The target was the crossover junction endodeoxyribonuclease RusA.

Target sequence: MTRIELPFPLPVSACFENVPKIGRRATARYREWTNEALWMIKAQKPQKFAGEVSISIGLVAPDKRARDLDNLFKGLLDVLVKAGVIKDDSQKYVRKLSAQWVAAGAPCTVLVTEYEEMAA

Starting minibinder sequence: HLTKKERLERKFAKLDKDFYRRLKRIEKKAEKKGKKVDAKAVEEAHSDYVENLNSEVEAYLSQ

The two are predicted to dock like this:
Amino acid sequence: MTRIELPFPLPVSACFENVPKIGRRATARYREWTNEALWMIKAQKPQKFAGEVSISIGLVAPDKRARDLDNLFKGLLDVLVKAGVIKDDSQKYVRKLSAQWVAAGAPCTVLVTEYEEMAA
Amino acid sequence: HLTKKERLERKFAKLDKDFYRRLKRIEKKAEKKGKKVDAKAVEEAHSDYVENLNSEVEAYLSQ
């Protein structure tokens, strides 16, 4: 299993913008966040997974603003794929995803473990 | 003589240390048996750490 610390993720609404005649593209904020996250993953030298995984996430909110947990997963999963920590974020690979708000500590903590089916 | 904040910081350090050691025990157990790491145990360890940390923060704010 591997533990990865990341910057607090952007909500999905902050990751992409519609640009006339160009279409949908990543925002400057999302490109900057992604570059920082990739650098941090490389420095932490995490274990990489070829198969099915279970992912557990802890998030420390940077302020008192209301936030929905489900809006924060897109960037996190995308950067794990881009860094090669997981093969893909589809049902074939990410078998379980859990997340919790944490009152203090690292902005984002991700635990990635090989997925194990429960014994019958 | 520790301040309230310094006592809370020491509790955070202990919780993080206990969490790290619990994760290492889960890994060692899997290695000894030649099995995959127990993902449910990892998730429970993470959840327990978060619950304990949140409880300490709540206690601190109520002082």

All structures and effects described here were predicted by computation, and none was measured in an experiment.

The replacement N54I, in helix 2 of the binder, sharply decreased predicted affinity relative to the starting design. N54 had hydrogen-bonded to the backbone of the target's W101 and A103, where a strand runs into a loop. With isoleucine there, the binder could not be placed reliably on the target. An isoleucine side chain cannot form hydrogen bonds, so it probably left those backbone groups without a partner. The starting design remained the running best.

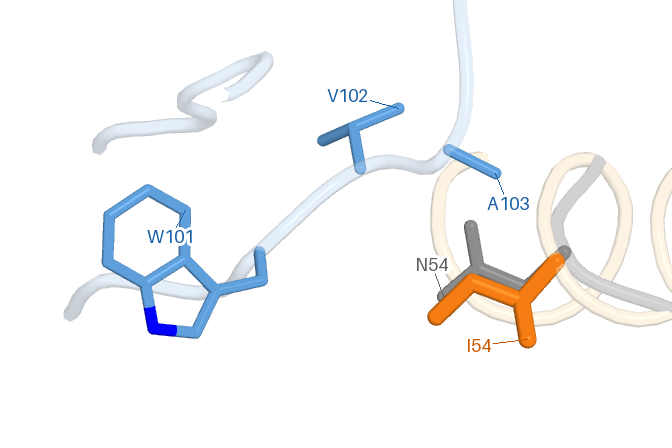
N54I, with the variant laid onto the earlier design's pose, showing the old side chain in gray, the new one in orange and the target's W101, V102 and A103 in blue. Dashes in these pictures mark polar contacts in a single prediction; the text follows the consensus of the predictions, so the two can differ.

L61E, near the C-terminal end of helix 2, was predicted to be helpful. Neither the leucine nor the glutamate made a consistent contact with the target, and elsewhere the binder's L23 lost its packing against the target's L111, so the contacts did not explain the gain. A charged side chain may simply have suited a position outside the interface better than a hydrophobic one. This variant became the running best.

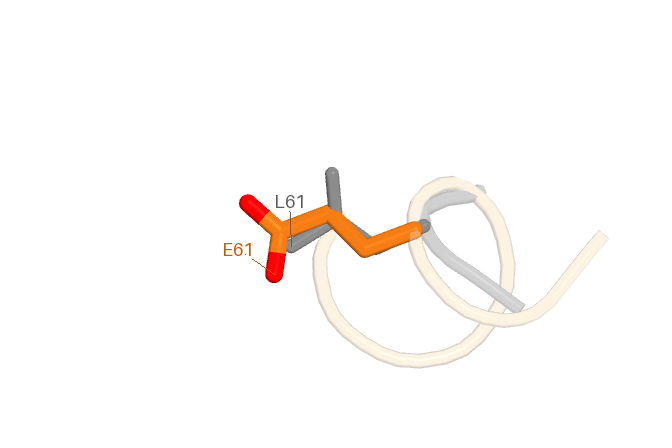
L61E on the binder, with no target residue close enough to be drawn.

A39G, at the start of helix 2, was computed to be strongly unfavorable. The alanine had rested against T113, on a strand of the target, whereas the glycine variant had no dependable binding arrangement. Glycine lacks the methyl group available for that packing and also makes a helix less stable, and either effect could have accounted for the loss. A39 was kept.

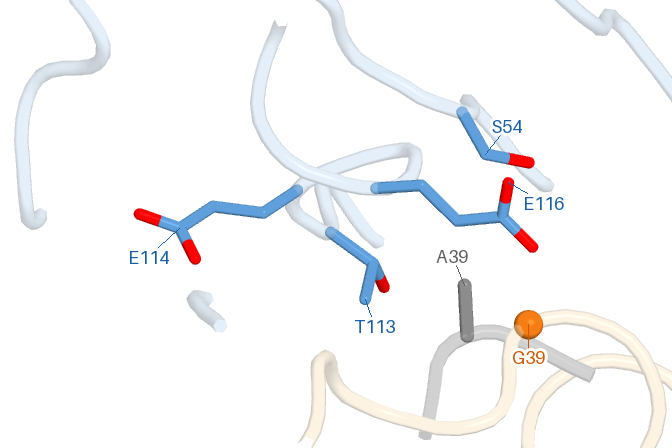
A39G beside the target's S54, T113, E114 and E116.

With V50Q, in the middle of helix 2, predicted affinity decreased. Glutamine lay against the target's Q100 and V102 just as valine had, but the surrounding contacts shifted. The binder's S47 lost its hydrogen bond to the target's Q100, and the binder's L53 came away from the target's A103 and A104. Packing gained by the binder's L23, E43 and H46, against the target's L111, K96 and T109 respectively, did not compensate. The longer, polar side chain seemed to unsettle a stretch of helix that compact valine had allowed to sit closely, and the replacement was dropped.

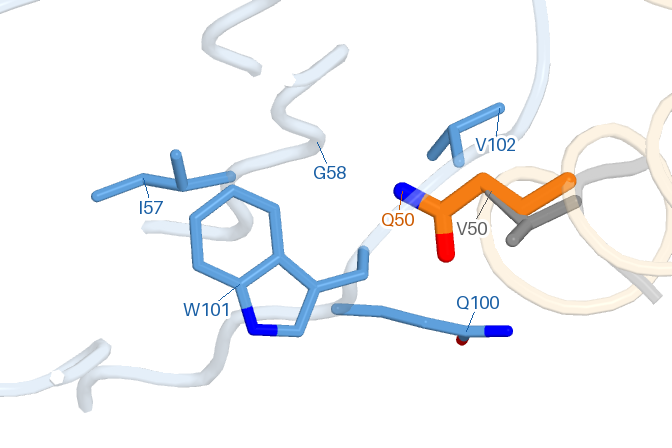
V50Q among the target's I57, G58, Q100, W101 and V102.

H46L, one turn earlier in helix 2, was expected to hurt a great deal. The histidine had formed a hydrogen bond with the target's S56 and had packed against its strand residues S56, I57 and L111. No trustworthy model of the complex emerged with leucine. This replacement removed both a flat ring and its polar nitrogens, so the variant alone could not show which mattered, although a branched side chain may have fitted poorly against the strands. The running best was unchanged.

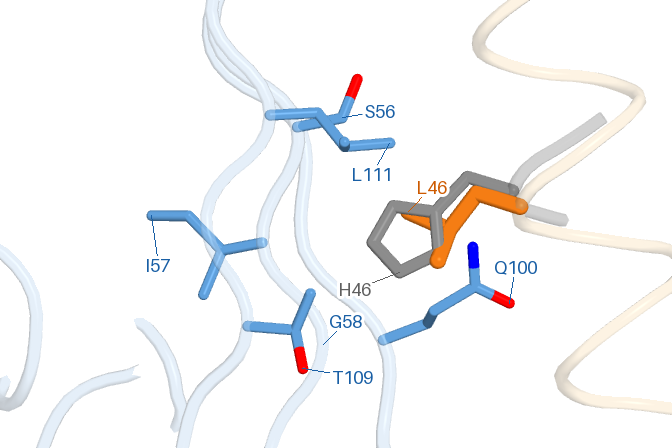
H46L facing the target's S56, I57, G58, Q100, T109 and L111.

At the next position in helix 2, S47D caused a large decrease in predicted affinity. The serine had been hydrogen-bonded to the target's Q100, and with aspartate the binder's position on the target became uncertain. Aspartate carries a negative charge that is costly to remove from water, and unlike serine it normally cannot donate a hydrogen bond. Either property might have made it a poor neighbor for that glutamine. S47 stayed.

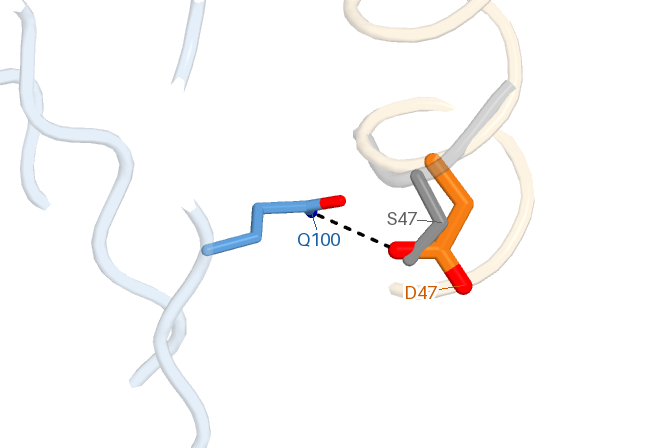
S47D next to the target's Q100.

D38S, in the binder loop leading into helix 2, increased predicted affinity. D38 had no lasting contact with the target in the running best, although in the starting design it had sat close to the target's E116, another negative charge. Serine formed a hydrogen bond with that glutamate. The likely benefit was that a small, neutral donor took the place of a group that could repel it. The replacement was carried forward alongside L61E.

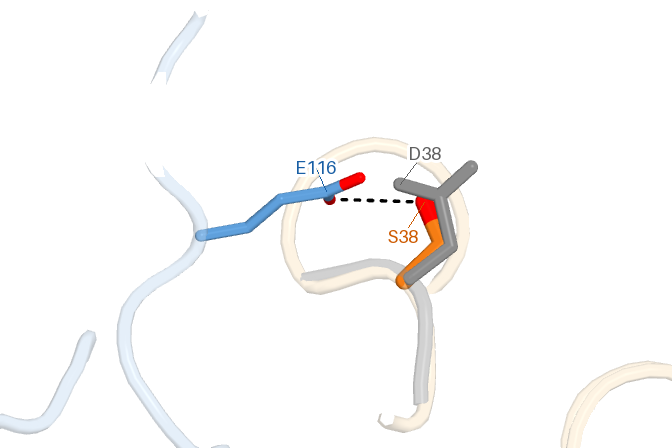
D38S next to the target's E116.

V37R, in the same loop, was predicted to be very harmful. Valine had packed against the target's T113, and the arginine variant gave no well-defined complex from which to read new contacts. A short, nonpolar side chain can sit snugly on a threonine, whereas the long, charged arginine was probably hard to accommodate in the same space. The running best retained V37.

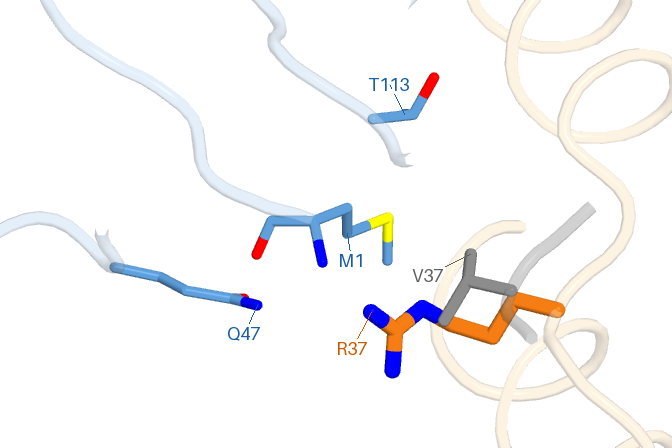
V37R with the target's M1, Q47 and T113.

In helix 1, F12L was computed to be favorable. Phenylalanine had packed against A104 in a loop of the target, and leucine only grazed that residue. Farther along the helix, the binder's L23 regained its contact with the target's L111. One possible reading was that the smaller side chain let helix 1 settle better overall, even though its own contact weakened. The running best now carried F12L, D38S and L61E.

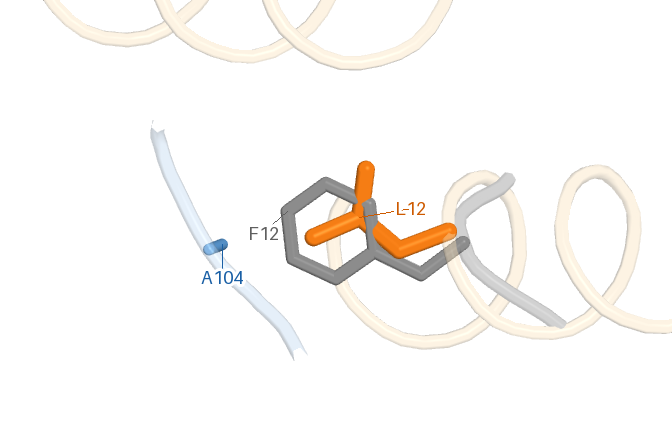
F12L near the target's A104.

Predicted affinity fell with E43H, in helix 2. The glutamate had both packed against the target's K96 and formed a salt bridge with it. Histidine instead hydrogen-bonded to the target's S98, while the binder's F19 and L23 lost their packing against the target's L111. A mostly neutral histidine apparently could not make up for the charge pair, and the loosened contacts of helix 1 may have added to the cost. The variant was set aside.

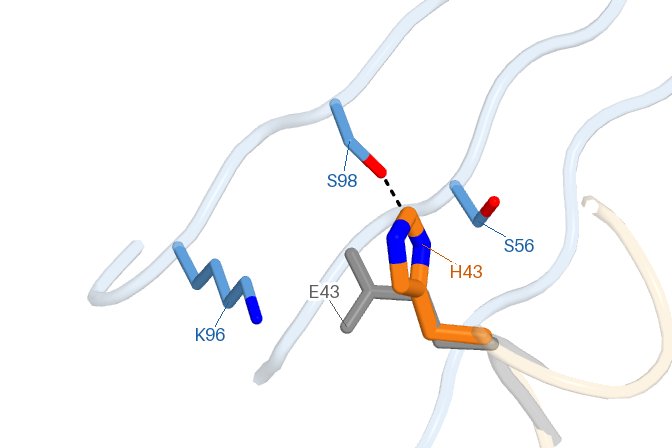
E43H with the target's S56, K96 and S98.

E43W, at the same position, was expected to hurt severely. Tryptophan gave up the packing and the salt bridge with the target's K96 and made only glancing contact with the target's S56 and S98. The binder's L23 again lost contact with the target's L111. The bulky ring seemed to find no surface to lie on, leaving almost nothing in exchange for the lost charge. E43 was retained.

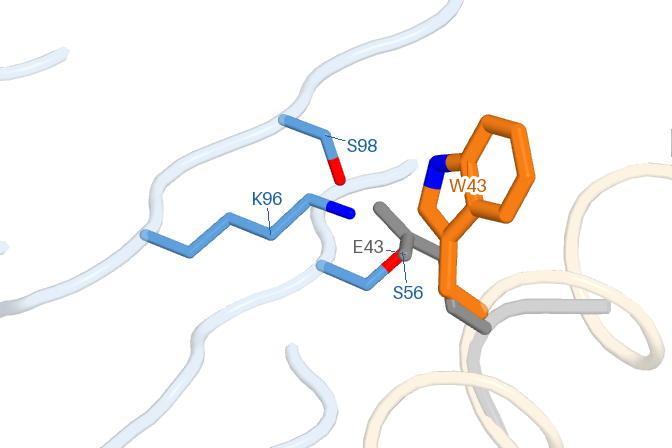
E43W beside the target's S56, K96 and S98.

H46F, in helix 2, was predicted to be harmless, leaving the design about level with the running best. Phenylalanine lost histidine's hydrogen bond to the target's S56, but it kept the packing against the target's S56, I57 and L111 and extended it to G58 and Q100. Elsewhere, the binder's L23 left the target's L111, and the binder's N54 lost its hydrogen bond to the backbone of the target's W101. Taken with H46L, this suggested that a flat aromatic ring was the main requirement here, and that broader packing could offset the missing hydrogen bond. With no net gain, H46 remained.

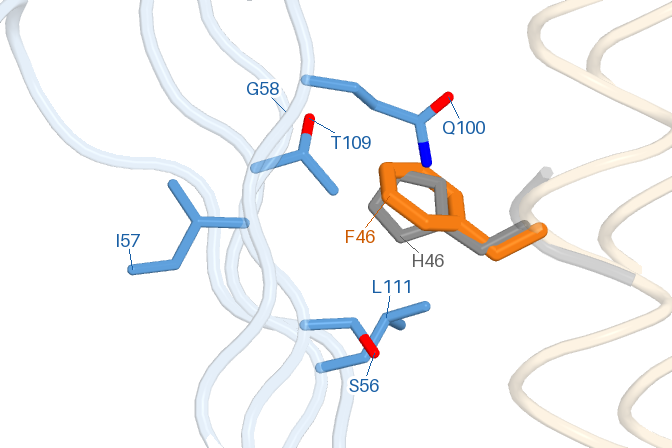
H46F against the target's S56, I57, G58, Q100, T109 and L111.

The helix 2 replacement E43F was computed to be unfavorable. Phenylalanine lay against the target's S98 in place of glutamate's contacts with K96, and the binder's L23 no longer reached the target's L111. Histidine, tryptophan and phenylalanine had each lost the salt bridge and each lowered predicted affinity, which pointed to the negative charge as the useful feature, although all three also introduced a rigid ring. The running best kept its glutamate.

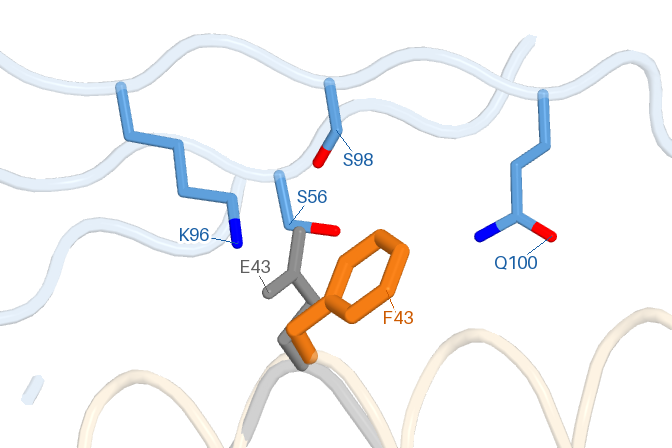
E43F with the target's S56, K96, S98 and Q100.

L53V, in the later part of helix 2, raised predicted affinity. Leucine had packed against the target's loop residues V102, A103 and A104, and valine kept V102 and A104 while giving up A103. The contacts alone did not account for the improvement, but the shorter side chain may have fitted against the loop with less crowding while staying hydrophobic. L53V joined F12L, D38S and L61E in the running best.

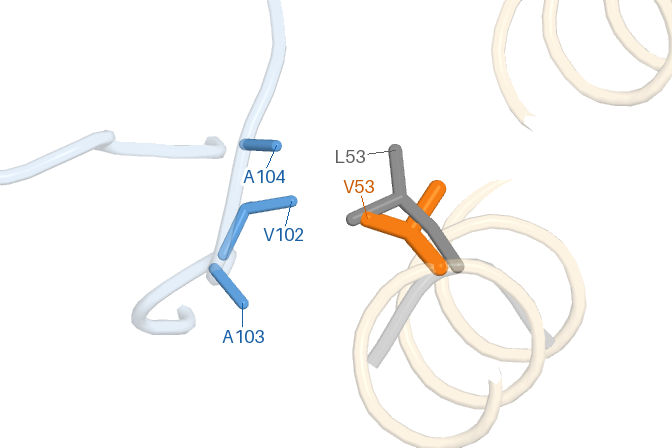
L53V along the target's V102, A103 and A104.

S38Y, in the binder's loop, was predicted to be harmful. The serine's hydrogen bond to the target's E116 disappeared, and tyrosine merely brushed the target's T113, M118 and A119. The binder's E43 gained a hydrogen bond to the target's S54, while the binder's N54 lost the one to the backbone of the target's W101. Tyrosine also has a hydroxyl, but it probably held that group too far from the backbone to serve the same partner. S38 was kept.

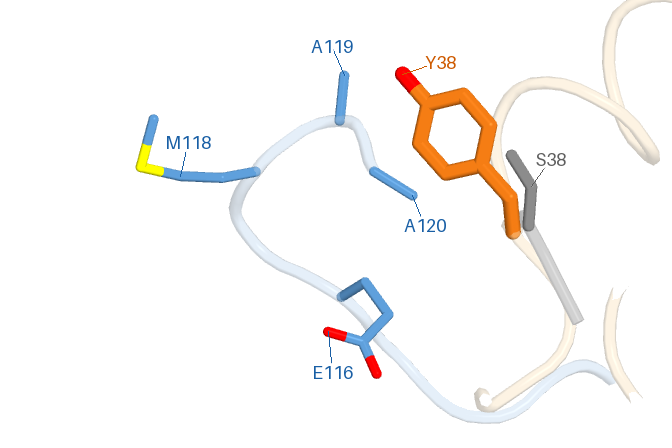
S38Y near the target's E116, M118, A119 and A120.

With S47N, in helix 2, predicted affinity was essentially unchanged. Asparagine hydrogen-bonded to the target's Q100 as serine had. The binder's E43 picked up a hydrogen bond to the target's S98, and the binder's N54 lost its bond to the backbone of the target's W101. Asparagine is close to aspartate in size but is neutral and can donate a hydrogen bond, so the poor result for S47D more likely came from its chemistry than from its bulk. The replacement was not carried forward.

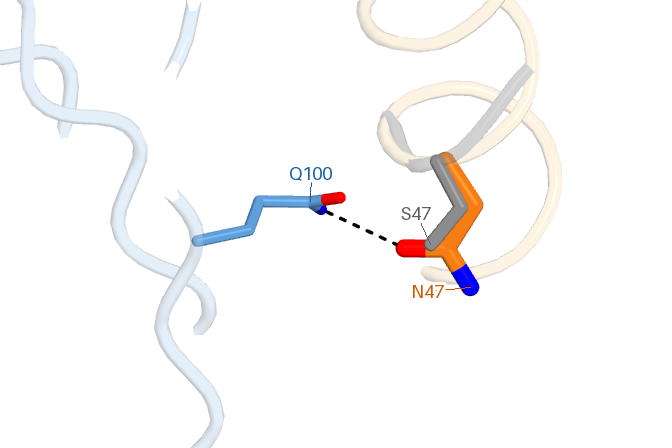
S47N beside the target's Q100.

The best design overall combined F12L, D38S, L53V and L61E. Its predicted affinity was much higher than that of the starting design, and its interface was modelled with confidence.

Final minibinder sequence: HLTKKERLERKLAKLDKDFYRRLKRIEKKAEKKGKKVSAKAVEEAHSDYVENVNSEVEAYESQ

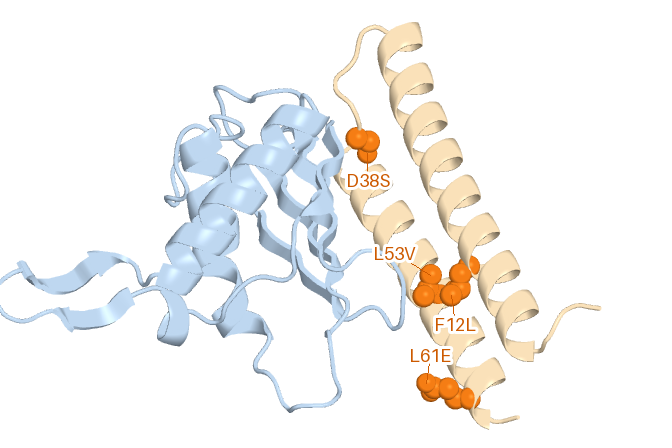
The whole final complex, with the target in pale blue, the binder in pale orange and the side chains that differ from the starting design as orange spheres.

The predictions favored a binder that laid helix 2 across the strands of RusA with closely matched side chains. These were a glutamate at binder position 43 for the target's K96, a flat ring (histidine or phenylalanine) at 46 over the target's S56, I57 and L111, and a small, neutral hydrogen-bonding residue (serine or asparagine) at 47 for the target's Q100. Toward the target's V102 to A104 loop, they favored compact valines at binder positions 50 and 53, with an asparagine at 54 to reach the backbone of the target's W101 and A103. At the other end, they favored the binder's V37 and A39 against the target's T113, and a serine at 38 for the target's E116. In helix 1, D16 paired with the target's R3, while F19, L23 and E27 covered the patch around the target's M1 and L111, but these positions were not varied, and neither were the binder's V42 and V57, which also touched the target. Leucine was preferred to phenylalanine at binder position 12, and glutamate to leucine outside the interface at 61.

On the binder, the predictions argued against long or bulky side chains at 37, 38 and 50, aspartate at 38 or 47, glycine at 39, an aromatic ring in place of the charge at 43, leucine in place of the ring at 46, and a nonpolar side chain in place of the amide at 54.